Mutating a minibinder against a DUF6894 family protein

The target is a DUF6894 family protein from Microvirga pudoricolor.

Target sequence: MTWFYFDVRNGIWFAPDTEGSELASLGEAEREAARCAADFEQDLLPEGSTRGVTVEVKNEHYQRMLTVTVTLTVHQVALEPVTLPTSIYRDRARSTRLVADWTSNQIDRAQLLRRAEHCDALAQTEEHERQDQGVSHAPEVRP

Starting binder sequence: SPMSKAELERKQLETQIRHYKNLLIALKKNAKEEKDEEKKKEMEELMEKVKKKMEKLRKQLEEVKKQ

Here is the predicted structure of the unmutated complex.
């Protein structure tokens, strides 16, 4: 068992650990630091923040032994053409109907059935769009 | 000998609470000294989130102690 100190920083604030933790190994300290950094990043920081949370693990002499940095990066991507097989939408509809069969509340059941119908409609739309790939329309000419 | 599941959960909650306590102390100190009103407000809002999280964790810890 050895003492480790977990100082936490995020670029705006610095939270020194004055109490420390007695742990069996540096490996345990690494896991604790990663958990702390990830928890703070996920639960406390604003969405879209790029600063991250860094935990510095220090020994009893305040010598830094390792650092752990956790960042959350959100990259919005351009919408790709729909490539899901229509069977995926059909499978989602089927699964939703199975849940509805086990649902006793009539309002909740009705909502689930509407969701399943929506999934079937998405499947039908994808089937129709694939069939229309070769269709072209000349502009209508007005006199 | 290995710790029981309940003892491991208790120790993890105690450690988690300690990290939030350290952050709360640091936020109070840093916000008091901060001259930038936007950063100060950001730290004060974070203090409220930390307090709420600590309360939830303390309730969880008390539940684990009853087992």

Every structure and every effect on binding here is a computed prediction, and none has been measured.

1. Problem: Tyrosine 20 to arginine: good idea or bad idea for predicted binding? Solution: Bad idea; it drops sharply. The binder's Tyr20 lies against the target's Phe40 and Leu44. Arginine keeps Phe40 and adds a salt bridge to the target's Asp43 and a hydrogen bond to its Asp39 backbone, but leaves Leu44. The binder's Thr15 and Lys49 also lose their contacts. The new polar bonds apparently cannot replace a ring covering a hydrophobic patch.

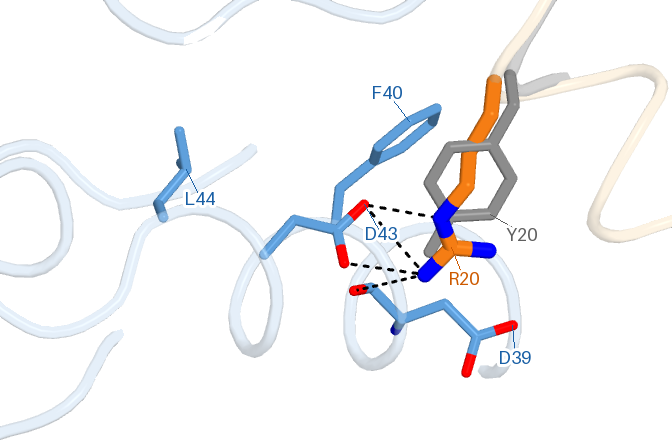
Tyrosine 20 to arginine, with the old side chain in gray, the new one in orange and the target's Asp39, Phe40, Asp43 and Leu44 in blue. Here and below, any dashes link polar atoms that lie close in one sampled model; a bond that most other predictions lack is treated as absent in the text.

2. Problem: Pick the word for modelled binding after arginine 18 to lysine: stronger or weaker? Solution: Neither; about equal. The binder's Arg18 forms a salt bridge with the target's Asp17, rests on Glu19 and Gly20, and hydrogen bonds to Ser21. Lysine gives up the bridge but keeps Glu19 and Ser21 and bonds to the Gly20 backbone, which may be compensation enough. Arg18 stays.

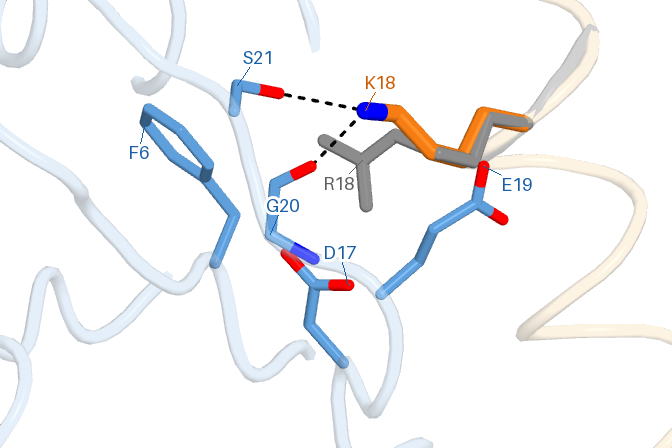
Arginine 18 to lysine, near the target's Asp17, Glu19, Gly20 and Ser21.

3. Problem: Judge the leucine 23 to serine mutant: does predicted binding drop? Solution: Yes, it drops. The binder's Leu23 nestles against the target's Trp13 and Phe40. Serine still touches both, but a small polar side chain probably fills the space between these aromatic rings poorly. We keep the leucine.

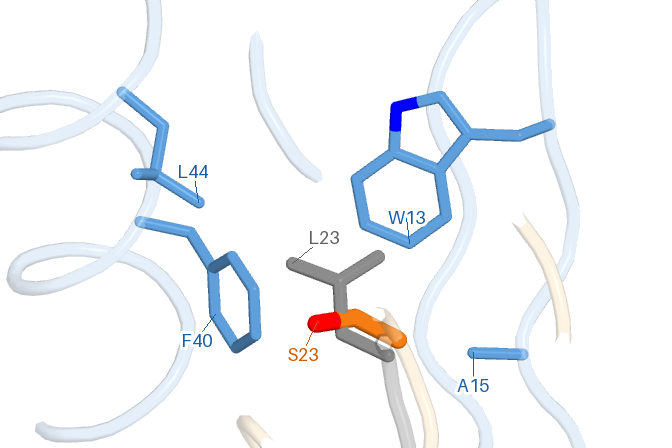
Leucine 23 to serine, with the target's Trp13, Ala15, Phe40 and Leu44.

4. Problem: What does leucine 46 to phenylalanine do to the computed strength of the complex? Solution: It weakens it. Both side chains, on the binder's second helix, meet the target's Trp13 and Leu44, and in the mutant the binder's Leu23 also reaches the target's Ala15. These contacts don't explain the decline, though a rigid ring may fit less comfortably than leucine.

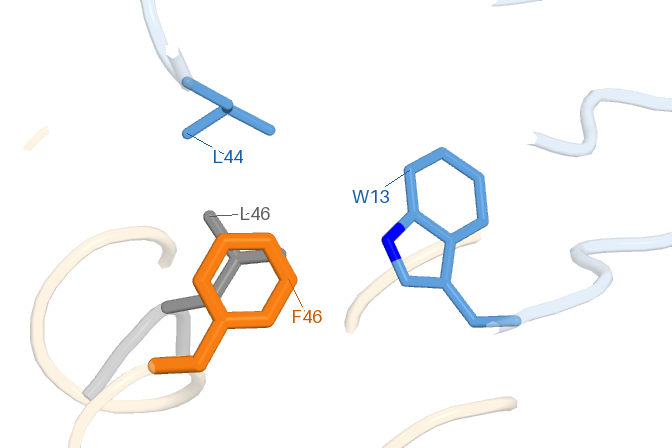
Leucine 46 to phenylalanine, beside the target's Trp13 and Leu44.

5. Problem: If we mutate arginine 18 to leucine, do we lose predicted affinity? Solution: No, it is kept. Leucine retains only the contact with the target's Glu19, giving up Asp17, Gly20 and Ser21. Elsewhere, the binder's Gln16 gains a hydrogen bond to the target's Arg35, while its Lys49 lets go of the target's Leu44. Together with the lysine mutant, this suggests that Arg18's polar bonds contribute little overall. With nothing gained, the starting design remains our best.

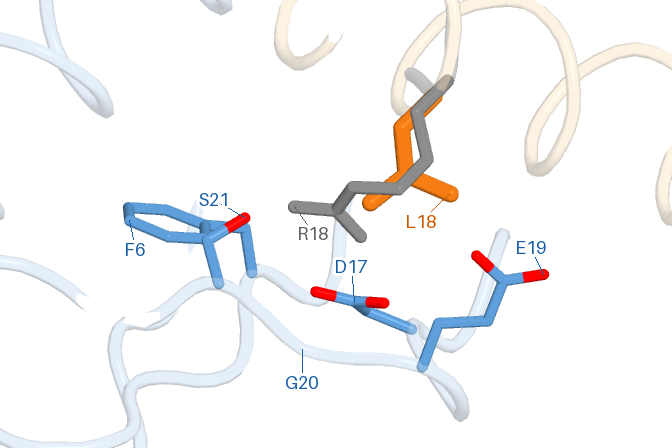
Arginine 18 to leucine, near the target's Asp17, Glu19, Gly20 and Ser21.

6. Problem: Is the methionine 43 to tyrosine mutant predicted to bind more strongly or more weakly than the best design so far? Solution: More strongly. The binder's Met43 only grazes Ile12, in a target loop, whereas tyrosine settles against it. The binder's Leu23 picks up the target's Ala15, although its Leu46 loses the target's Trp13 and its Lys49 loses the target's Leu44. A broad ring covering the hydrophobic isoleucine is the likely benefit. We carry Tyr43 forward.

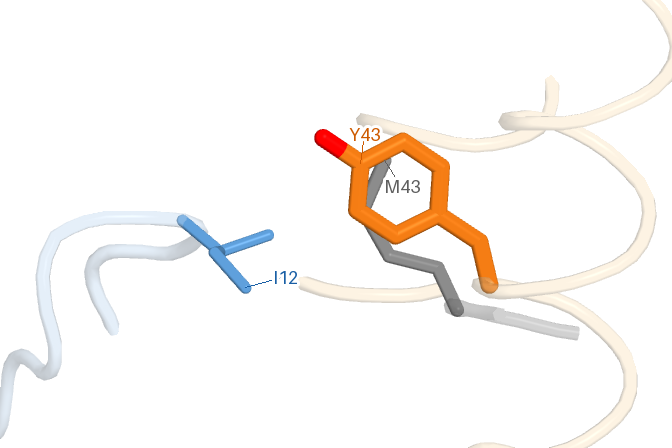
Methionine 43 to tyrosine, next to the target's Ile12.

7. Problem: Glutamine 16 to aspartate: good idea or bad idea for modelled binding? Solution: Neither, really; it holds steady. The binder's Gln16 hydrogen bonds to the target's Asp39. Aspartate instead makes a salt bridge with the target's Arg35, but brings its negative charge close to Glu32 and Asp39 on the same helix. Attraction and repulsion plausibly cancel, and Gln16 stays.

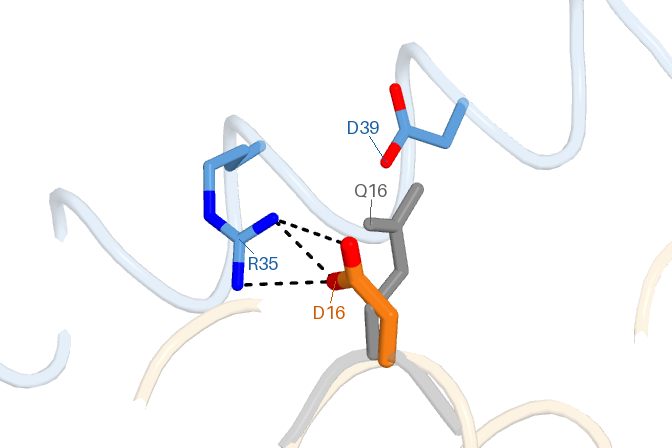
Glutamine 16 to aspartate, with the target's Arg35 and Asp39.

8. Problem: Which word fits predicted binding after lysine 39 to leucine: stronger or weaker? Solution: Stronger. The binder's Lys39 has no lasting contact with the target, but leucine leans on the target's Ile12. The binder's Glu42 now touches Ile12 too, while its Gln12 leaves the target's Arg35. A nonpolar side chain one helical turn from Tyr43 seems to extend the cover over that isoleucine. Leu39 joins Tyr43 in the best design so far.

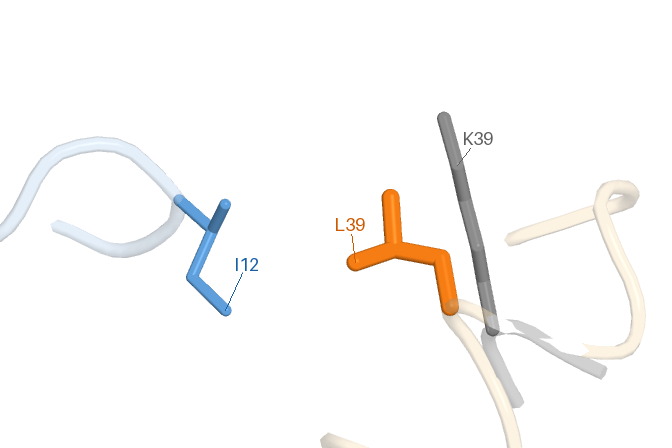
Lysine 39 to leucine, next to the target's Ile12.

9. Problem: Judge tyrosine 20 to arginine, now alongside Leu39 and Tyr43: does computed binding drop? Solution: Yes, steeply. Here the binder's Tyr20 covers the target's Phe40 and Leu44 and also hydrogen bonds to Asp43. Arginine turns that bond into a salt bridge and keeps Phe40, but again abandons Leu44. The binder's Thr15 and Gln16 lose their contacts, while its Gln12 regains the target's Arg35. Two large losses suggest that the ring matters more than charge pairing here.

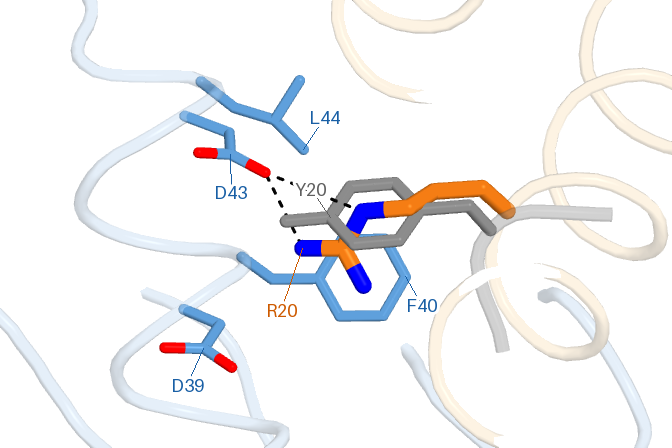
Tyrosine 20 to arginine, with the target's Asp39, Phe40, Asp43 and Leu44.

10. Problem: What does asparagine 22 to serine do to the modelled strength of the complex? Solution: It weakens it. The binder's Asn22 hydrogen bonds to Asp17 in a target loop. Serine merely brushes the target's Ala15 and Pro16. It can form hydrogen bonds too, but is presumably too short to make this one, so we keep the asparagine.

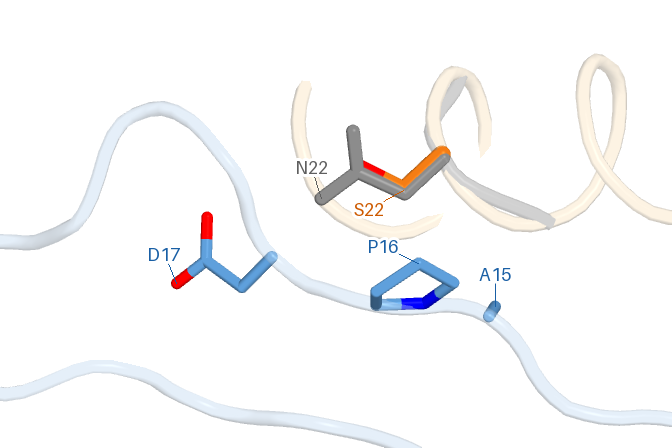
Asparagine 22 to serine, near the target's Ala15, Pro16 and Asp17.

11. Problem: If we mutate lysine 21 to arginine, is affinity expected to fall? Solution: No, it stays about the same. In the best design so far, the binder's Lys21 hardly reaches the target's Glu19, and arginine forms a salt bridge with it. Charge pairs exposed to water often add little, which may be the case here. Lys21 stays.

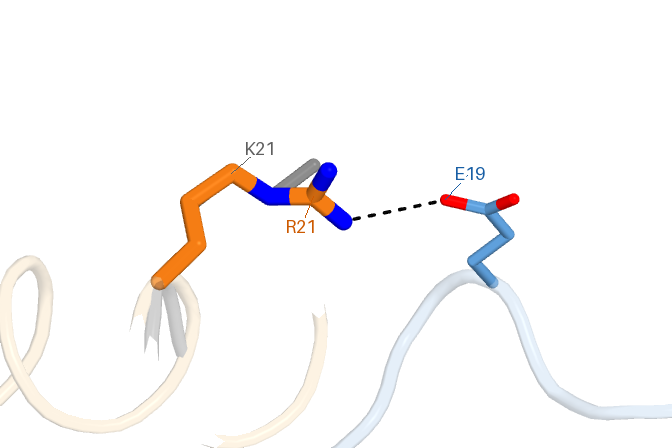
Lysine 21 to arginine, beside the target's Glu19.

12. Problem: With Leu39 and Tyr43 in place, is the leucine 46 to phenylalanine mutant a stronger or weaker predicted binder than the best design so far? Solution: Much weaker. The binder's Leu46 now touches only the target's Leu44. Phenylalanine keeps that and adds the target's Trp13, but the binder's Glu42 comes away from the target's Ile12. The ring may crowd its neighbors and shift the second helix. In both settings, the bulkier residue fares worse than leucine.

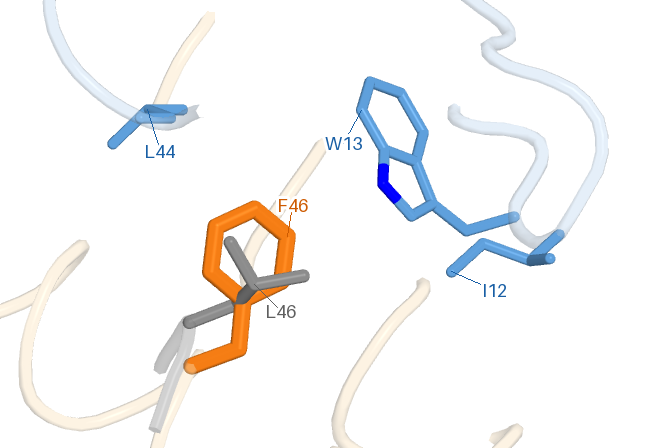
Leucine 46 to phenylalanine, with the target's Ile12, Trp13 and Leu44.

13. Problem: Histidine 19 to arginine: good idea or bad idea for computed affinity? Solution: Bad idea; it falls. The binder's His19 tucks against the target's Phe6, Cys36 and Phe40 and hydrogen bonds to Glu32. Arginine makes a salt bridge with Glu32 and keeps Cys36 and Phe40, but misses Phe6. Nearby on the binder, Thr15 loses the target's Glu32, Gln16 loses its bond to the target's Arg35, and Arg18 trades the target's Gly20 for a bridge to Glu19. This largely hydrophobic pocket seems to suit a compact ring better than a long charged chain.

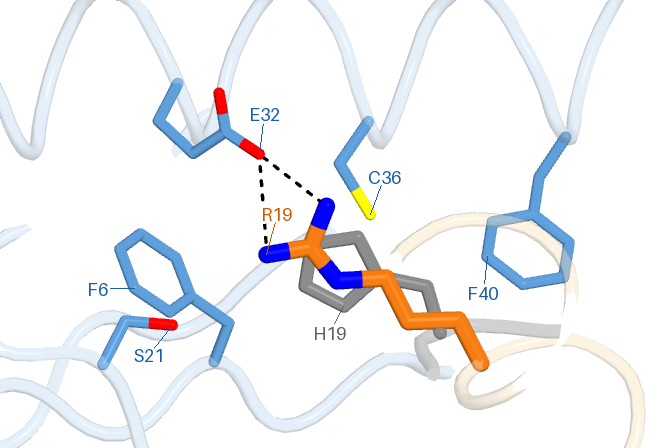
Histidine 19 to arginine, among the target's Phe6, Glu32, Cys36 and Phe40.

14. Problem: Choose the word for predicted binding after leucine 27 to methionine: stronger or weaker? Solution: Weaker, by a wide margin. Methionine touches the target's Trp13 just as the binder's Leu27 does, yet the binder's Glu42 and Tyr43 both stop resting on the target's Ile12. Perhaps branched leucine helps brace the second helix against that loop in a way that flexible methionine cannot. We keep Leu27.

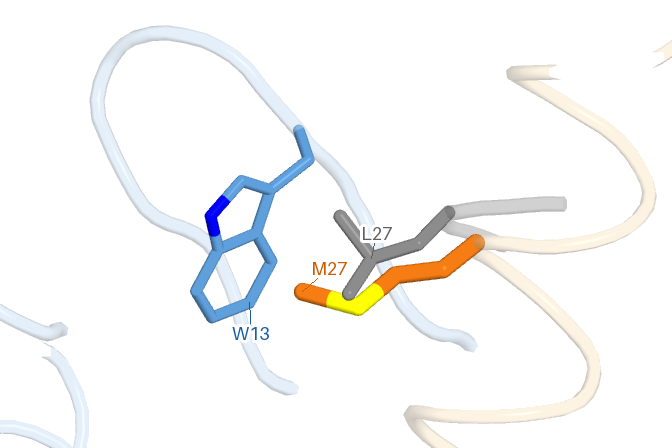
Leucine 27 to methionine, beside the target's Trp13.

15. Problem: Judge the lysine 29 to glycine mutant: does modelled binding drop? Solution: No, it holds steady. Neither residue at this spot in the binder's first helix makes a consistent contact with the target, so there is probably little to lose. Glycine tends to destabilize helices and brings no gain here, and Lys29 stays.

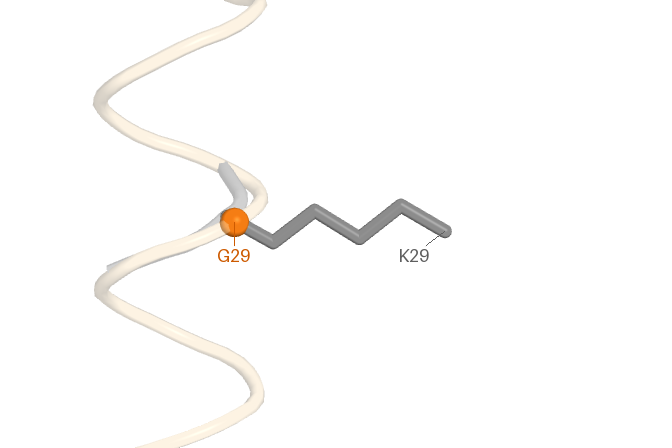
Lysine 29 to glycine, with no target residue close enough to be drawn.

16. Problem: What does lysine 5 to proline do to the predicted strength of the complex? Solution: Nothing notable. Neither residue engages the target, and position 5 is near the start of the binder's first helix, where proline is often tolerated. The binder's Gln16 and Tyr20 lose hydrogen bonds to the target's Arg35 and Asp43, respectively, which hints that those bonds are minor. The mutation is not carried forward.

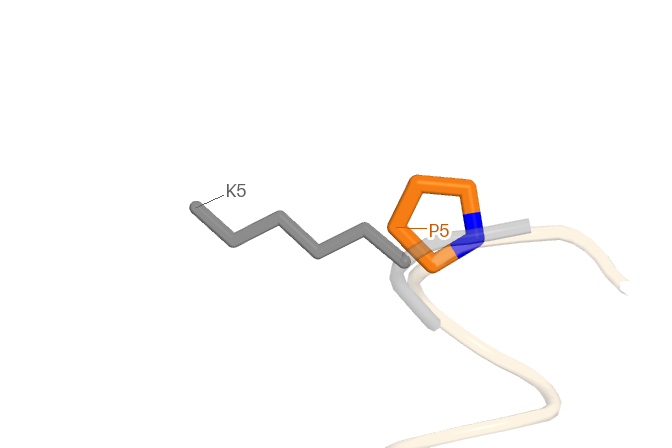
Lysine 5 to proline, with no target residue close enough to be drawn.

The best design overall carries methionine 43 to tyrosine and lysine 39 to leucine. It is predicted to bind better than the starting design, and its interface is modelled with confidence. In that model, Tyr43 also hydrogen bonds to the backbone of the target's Ile12.

Final binder sequence: SPMSKAELERKQLETQIRHYKNLLIALKKNAKEEKDEELKKEYEELMEKVKKKMEKLRKQLEEVKKQ

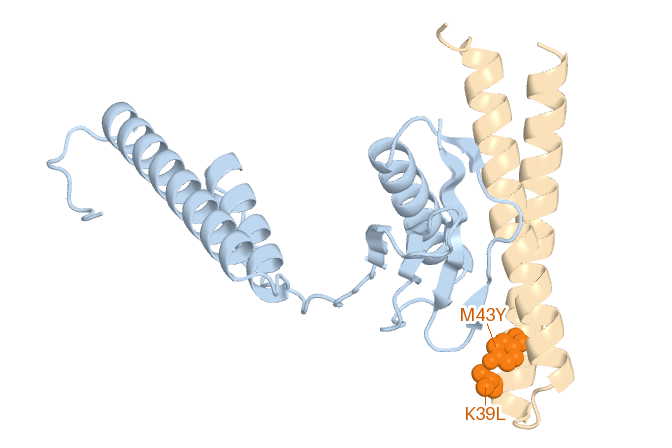
The final complex, with the target in pale blue, the binder in pale orange and the mutated side chains, Leu39 and Tyr43, as orange spheres.

So what does this target want? The predictions favor close-fitting cover of its hydrophobic residues. On the binder's first helix, that means a compact histidine at 19 for the target's Phe6, Cys36 and Phe40, a tyrosine at 20 across the target's Phe40 and Leu44, and leucines at 23 and 27 against the target's Trp13. On the second helix, it means leucine at 39 and tyrosine at 43 around the target's Ile12, with leucine at 46 on the target's Leu44.

Among the binder's polar residues, the predictions favor keeping Asn22, which reaches the target's Asp17. Binder positions 5, 16, 18, 21 and 29 tolerate the substitutions tried, and no new salt bridge brings a predicted gain. The changes to avoid in the binder are arginine in place of the rings at 19 or 20, serine at 22 or 23, and even conservative-looking hydrophobic swaps such as methionine at 27 or phenylalanine at 46.